# Mutating a nanobody against a (4Fe-4S)-binding protein

The target was the (4Fe-4S)-binding protein from Syntrophobacterales bacterium CG23_combo_of_CG06-09_8_20_14_all_48_27.

Target sequence: MKGSDFCLLVTEPTPFGLNDLKLAVEMVRKLGVPLGVLINCSDIGDRKVWQYCEIEKIPLLMEIPFERRIAVAYSKGVPLVEEIPEYRKRFQDLYCHMENKVREKSE

Starting nanobody sequence: EVQLVESGGGLVQPGGSLRLSCVGSGRMSDYSYMGWYRQAPGQEPEFLARIFNVGDIRYADSVKGRFTISRDLAKSTVYLQMDYLKPEDTAVYYCNAQEFLEGDPAWGQGTQVTVSS

The two are predicted to dock like this:
């Protein structure tokens, strides 16, 4: 998170995913860093993650179906994803949008 | 503040088609997503479809195969094409949109769709 202009939180629609998301959101908000959510494996599980994001007014930025699911690690508050060709450009575009919006907001 | 205006509702016979439009006040690049919900009298609001800025689309199972969401980037407009309409599709249809970094989506005023013979 340190050294990042925004935080992209990746979760899954499972009870563990929801709990981890809640904890991460609390932490990121204390740091004052803008955040958004990507829901991996979005076509399985329940809808509680979506409900949580709606109630907490958390920007939802992308959904990825189970068939196209990604592996995620974090470096400097930015997820490192194992790319599949179908999603490479989408991730690049998403990061560009987030970077531009953060830059616009702070300038 | 995003302002959204829906149009295209009306009365249609079962089996018919309608296309709803929703015009947003900002540029399409300002939204992380736009989407459609509906609410019938006495029912909870129902999610129908969502299109993300980066092109991903999500449909509710109840309308998959009959409804199609699309957008016109130049006009900041999202569409909902509704085919093979049934009486149970009768509802007020709402557009919503969420800006990047703003987690509270804006909602339109709604447009009535009535499917009846």
């Amino acid at each position: 998170m340190k050294g990042s202009d925004f935080c992209l939180l990746v979760t899954e629609p499972t009870p563990f995913g929801l709990n981890d998301l809640k904890l991460a959101v609390e932490m990121v908000r204390k740091l004052g860093v803008p955040l958004g959510v990507l829901i991996n494996c979005s076509d399985i599980g329940d809808r509680k993650v979506w409900q949580y994001c709606e109630i907490e007014k958390i920007p939802l930025l992308m959904e990825i179906p189970f068939e196209r699911r990604i592996a995620v690690a974090y470096s400097k508050g930015v997820p490192l994803v194992e790319e599949i060709p179908e999603y490479r450009k989408r991730f690049q575009d998403l990061y560009c949008h987030m970077e531009n919006k953060v830059r616009e907001k702070s300038e | 503040e995003v302002q959204l205006v829906e149009s295209g509702g009306g009365l249609v016979q079962p089996g018919g088609s309608l296309r709803l439009s929703c015009v947003g006040s900002g540029r399409m690049s300002d939204y992380s997503y736009m989407g459609w919900y509906r609410q019938a009298p006495g029912q909870e609001p129902e999610f129908l479809a969502r299109i993300f800025n980066v092109g991903d689309i999500r449909y509710a199972d109840s309308v998959k195969g009959r409804f199609t969401i699309s957008r016109d980037l130049a006009k900041s407009t999202v569409y909902l094409q509704m085919d093979y309409l049934k009486p149970e599709d009768t509802a007020v249809y709402y557009c919503n949109a969420q800006e990047f970094l703003e987690g509270d989506p804006a909602w339109g005023q709604g447009t009535q769709v009535t499917v009846s013979s």

All structures were computer models, and binding effects were predicted by scoring their interfaces rather than measured.

## 1. D56N

The CDR2 mutation D56N scored far below the starting design. Binder D56 had packed against target R90 and formed a salt bridge with it, whereas the variant could not be placed reliably on the target. Asparagine is nearly the same size as aspartate but neutral, which suggests that the charge mattered.

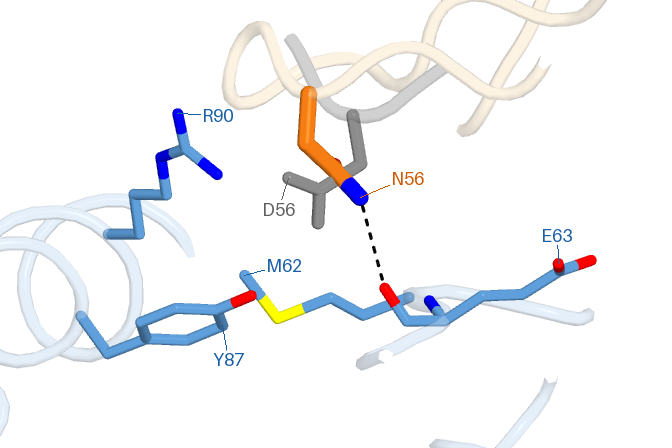
D56N near target E63 and R90, with the old side chain in gray, the new one in orange and target residues in blue. These views use one predicted model apiece and draw its polar contacts as dashes; some don't hold up in repeat predictions, and the text doesn't count them.

## 2. V54I

V54I, also in CDR2, was computed to be unfavorable. The valine had rested against target M62, R90, D93 and L94. A larger branched side chain may have fitted that surface poorly, although the variant's position was too uncertain to confirm this.

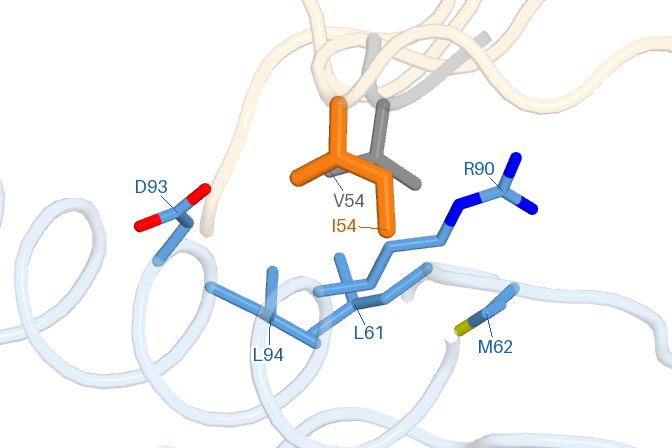
V54I among target M62, R90, D93 and L94.

## 3. R50G

The CDR2 mutation R50G was expected to reduce affinity greatly. Binder R50 had lain against target L60 and paired with target E63. No dependable binding geometry emerged, but glycine has no side chain and could have supplied neither the packing nor the charge.

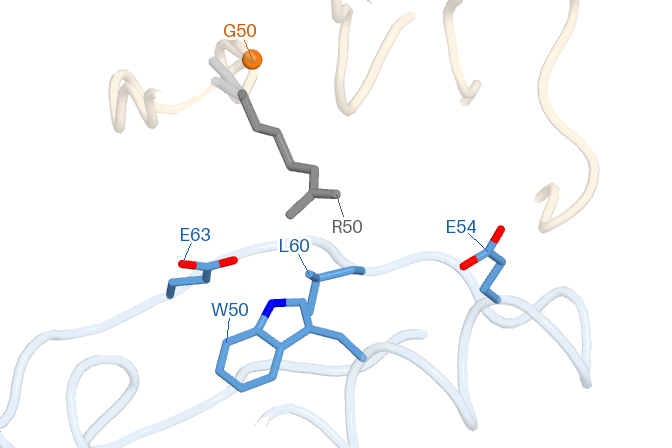
R50G beside target W50, E54, L60 and E63.

## 4. D56S

With D56S, the nanobody scored far below the starting design. Serine cannot form the aspartate's salt bridge to target R90, and the modelled complex was again uncertain. Two neutral, polar replacements had now fared similarly, strengthening the case for a negative charge here.

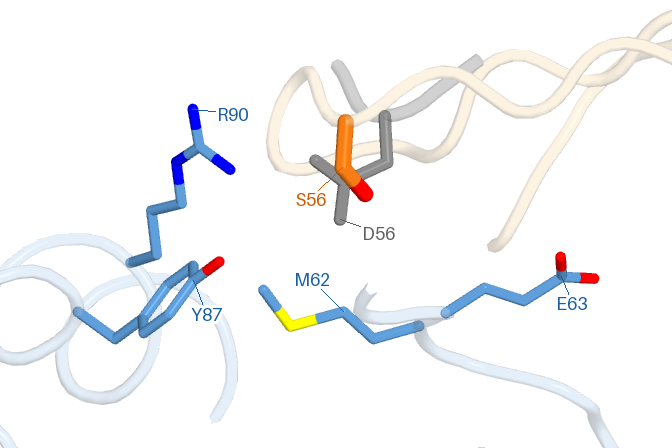
D56S near target M62, E63, Y87 and R90.

## 5. V54L and L101I

Combining V54L in CDR2 with L101I in CDR3 was computed to be strongly unfavorable. Binder V54 had touched target M62, R90, D93 and L94, while binder L101 had packed along target M98, K101, V102 and K105. Both mutations preserved hydrophobicity, so shape may have mattered, but there was no reliable structure and neither was tested alone.

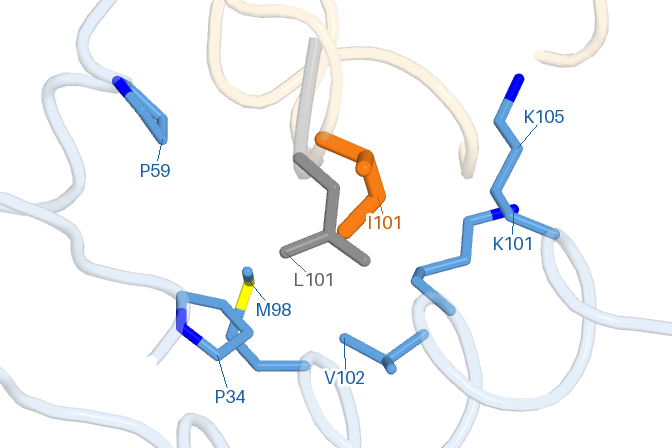
L101I beside target M98, K101, V102 and K105.

## 6. Y33S and D104Q

The variant carrying Y33S in CDR1 and D104Q in CDR3 scored far below the starting design. It gave up an aromatic ring that had covered target L60 and a charge that had paired with target K57. Its placement was uncertain, and this comparison could not separate the two losses.

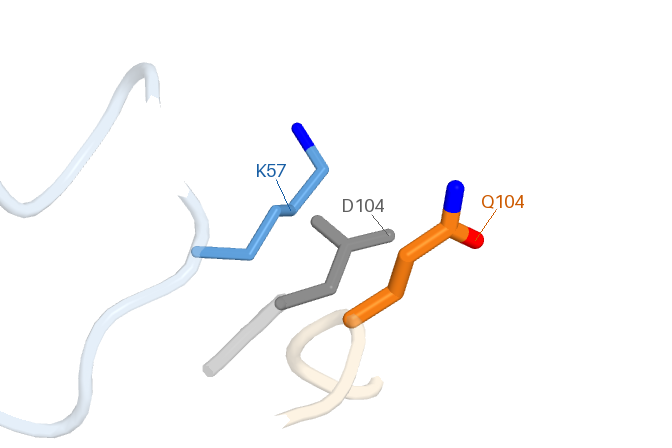
D104Q next to target K57.

## 7. F52L and V54I

Together, the CDR2 mutations F52L and V54I were expected to reduce affinity sharply. Binder F52 had spanned target L60, L61, M62 and E63, and the variant yielded no trustworthy arrangement. Because V54I alone had been less damaging, the smaller, nonaromatic leucine probably added a penalty of its own.

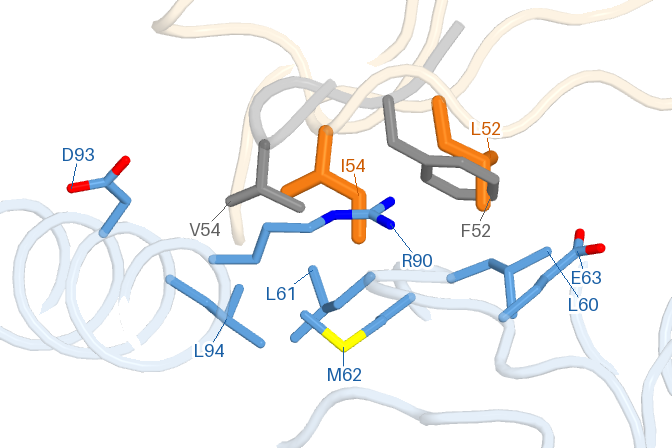
F52L and V54I facing target L60 through E63, R90, D93 and L94.

## 8. S29D, N53V and P105V

A variant combining S29D in CDR1, N53V in CDR2 and P105V in CDR3 scored above the starting design and became the current lead. Binder S29 had only grazed target H97. D29 packed against that histidine, made a backbone hydrogen bond to it and formed a salt bridge with target K101.

Binder V53 kept the asparagine's packing on target H97 without its hydrogen bond, and binder position 105 had no persistent contact before or after. Elsewhere, binder Q98 gained a hydrogen bond to the backbone of target I58, while binder V54 lost contact with target M62. The aspartate's new contacts offered a plausible explanation, but no single mutation could be credited.

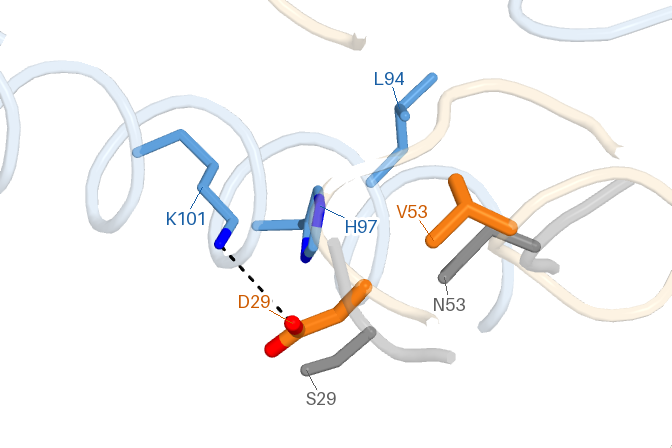
S29D and N53V near target L94, H97 and K101.

## 9. D56Q, Q98W and G103D

D56Q, with the CDR3 mutations Q98W and G103D, was computed to be highly unfavorable relative to the current lead. Binder D56 had paired with target R90, binder Q98 had hydrogen-bonded to the backbone of target I58 and L60, and binder G103 had brushed target K57 and P59. The new contacts could not be established. Losing the charge at position 56 probably hurt again, and the bulky tryptophan may have contributed.

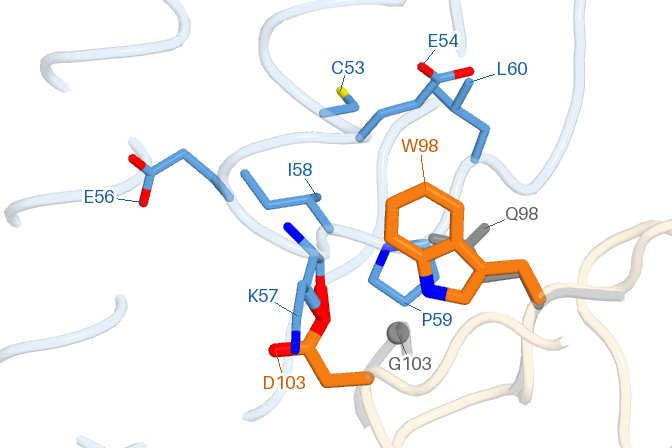
Q98W and G103D beside target K57, I58, P59 and L60.

## 10. D29V and D30R

The CDR1 pair D29V and D30R scored far below the current lead. Both aspartates had formed salt bridges with target K101. Removing them and introducing a positive charge could have turned attraction into repulsion, though the variant could not be positioned with confidence.

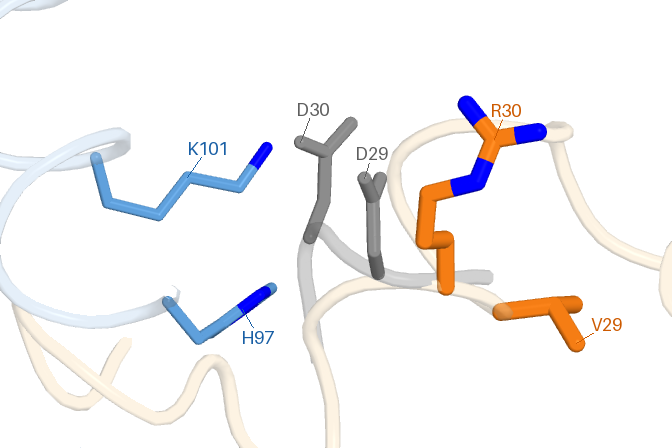
D29V and D30R near target H97 and K101, with the variant laid onto the current lead's pose.

## 11. D30L

On its own, D30L was expected to reduce affinity. Binder D30 had formed a salt bridge with target K101, which the leucine hardly reached. The aspartate had also sat near the negative charge of target E104, but its attraction to the lysine apparently outweighed that repulsion.

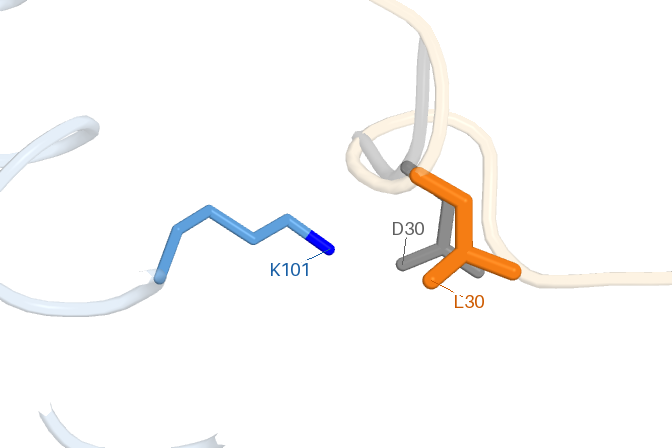
D30L next to target K101.

## 12. Y33H and F52W

Y33H with F52W scored about level with the current lead and was not carried forward. Binder H33 still packed against target L60. W52 retained the phenylalanine's contacts, reached target W50 and hydrogen-bonded to target E63, while binder S32 and R50 gained packing on target L61 and W50, respectively. Alternative aromatic rings seemed acceptable together, but the extra contacts brought no net benefit.

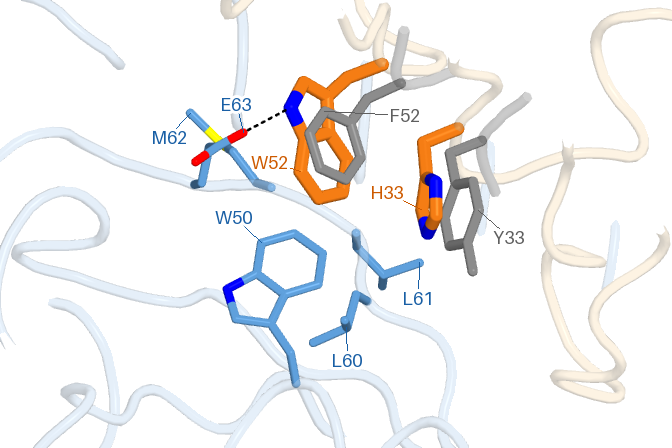
Y33H and F52W against target W50 and L60 through E63.

## 13. V54R and F100L

V54R in CDR2 with F100L in CDR3 was computed to be favorable, and this variant became the current lead. Binder V54 had packed against target D93 and L94. R54 formed a salt bridge with D93, packed against L94 and H97, and hydrogen-bonded to H97. Unlike isoleucine or leucine, arginine offers a flexible stem and a charged tip, which may suit this partly polar helix surface.

Binder L100 kept the phenylalanine's contacts with target M98 and K101 but lost those with F6, L61 and H97. Whether it helped or was merely tolerated remained unresolved.

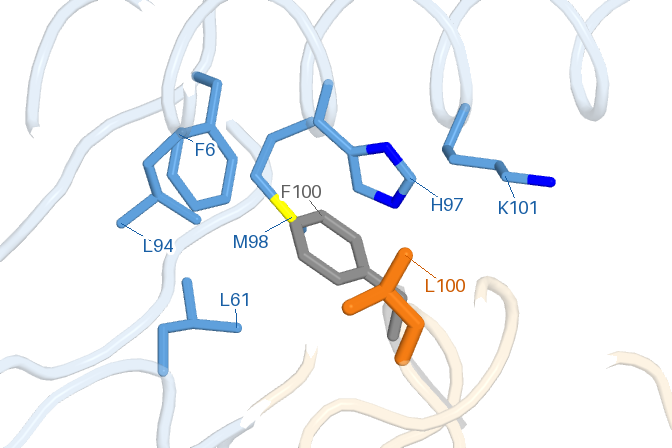
F100L among target F6, L61, H97, M98 and K101.

## 14. D29L

D29L left the expected affinity essentially unchanged and was not retained. The leucine kept the backbone hydrogen bond to target H97 but lost the aspartate's packing and its salt bridge to target K101. Binder R54 also lost its bridge to target D93, while binder R27 gained one to target E104, perhaps compensating in part.

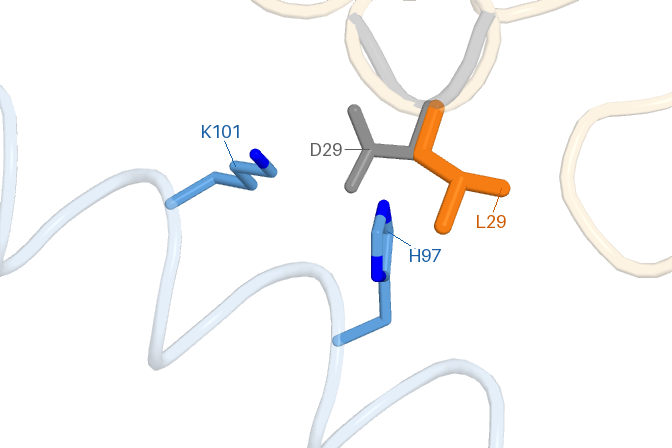
D29L beside target H97 and K101.

## 15. S32Y and G103N

The combination of S32Y in CDR1 and G103N in CDR3 scored far below the current lead. Binder position 32 traded a hydrogen bond to the backbone of target L60 for packing on target P59, L61 and M98. Binder N103 hydrogen-bonded to the backbone of target K57, which glycine had only skimmed, and packed against K57 and P59.

Binder R58 gained a hydrogen bond to target S42, but binder R54 lost its salt bridge to D93, its packing on L94 and its hydrogen bond to H97. The added bulk may have shifted the nanobody, exchanging valuable contacts for poorer ones.

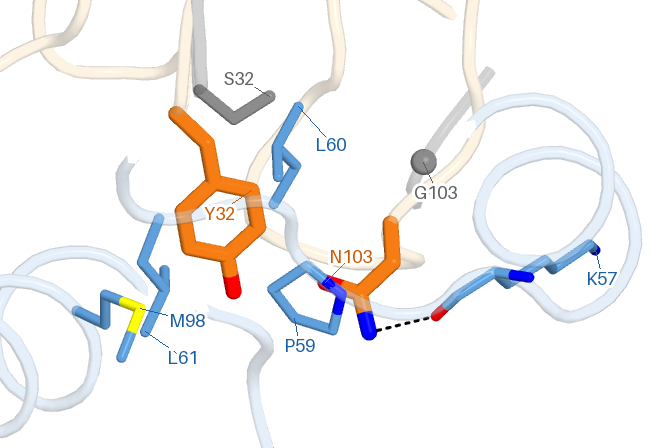
S32Y and G103N near target K57, P59, L60, L61 and M98.

## 16. D104W

D104W was computed to be roughly neutral, so the current lead stayed. The aspartate had packed against target K57 and formed a salt bridge with it, whereas tryptophan made no lasting contact. That bridge therefore appeared dispensable, hinting that Y33S had been the costlier mutation in variant 6, albeit in a different background.

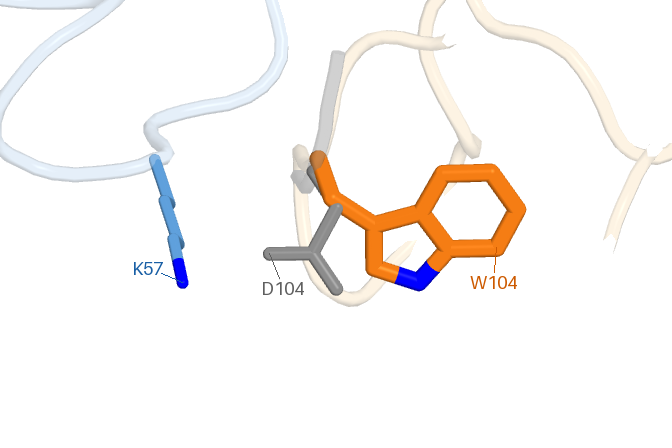
D104W next to target K57.

## 17. Y31L

The CDR1 mutation Y31L was expected to enhance affinity and was kept. Neither tyrosine nor leucine touched the target consistently, so the contacts did not explain the gain.

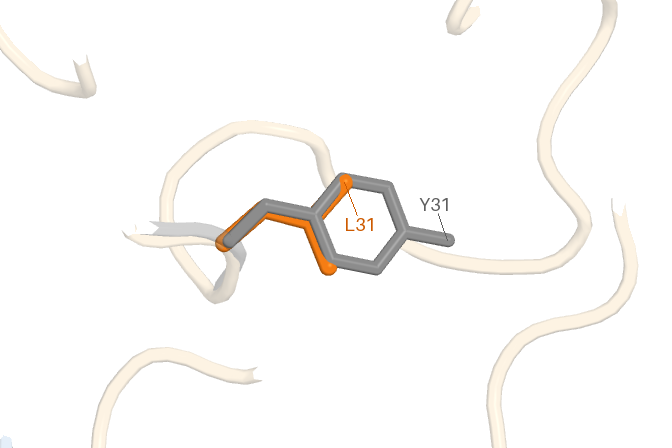
Y31L, with no target residue close enough to be drawn.

## The resulting design

Variant 17 was the best overall, carrying S29D, Y31L, N53V, V54R, F100L and P105V. It scored far above the starting design, and its interface was predicted with confidence.

Final sequence: EVQLVESGGGLVQPGGSLRLSCVGSGRMDDLSYMGWYRQAPGQEPEFLARIFVRGDIRYADSVKGRFTISRDLAKSTVYLQMDYLKPEDTAVYYCNAQELLEGDVAWGQGTQVTVSS

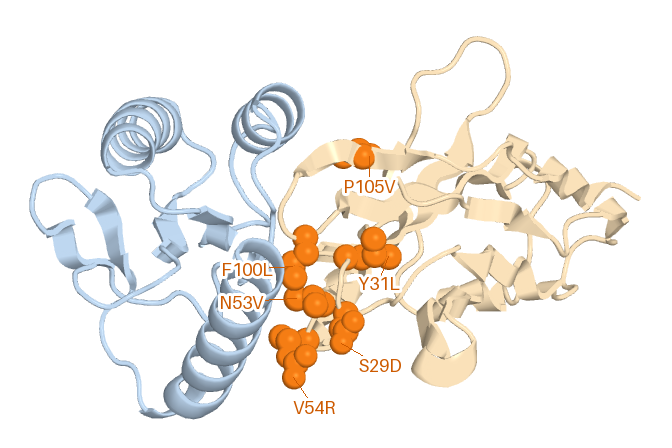
The final complex, with the target in pale blue, the binder in pale orange and side chains that differ from the start as orange spheres.

## What the predictions favor

Along the target helix running from R90 to K105, the predictions favored complementary charges. The clearest cases were aspartates at binder positions 56 and 30, facing target R90 and K101. Binder R54 paired with target D93 and binder E102 with target K105, although neither contribution was isolated. Binder V53, L100 and L101 supplied hydrophobic packing on the same helix.

Across target I58 to E63, the favored designs had aromatic rings at binder positions 33 and 52 and an arginine at position 50 to meet target E63. They also retained binder R58 beside that glutamate and binder Q98 for hydrogen bonds to the target backbone. The salt bridges of binder D29 and D104 appeared expendable, while leucine was preferred to tyrosine at binder position 31 without steady contact.

The predictions argued against neutralizing binder D56 or D30, removing the side chain of R50 and placing isoleucine at position 54. Less directly, because the evidence came from combined mutations, they discouraged small nonaromatic residues at binder positions 33 and 52, V54L paired with L101I, and added bulk at positions 32 and 103 together.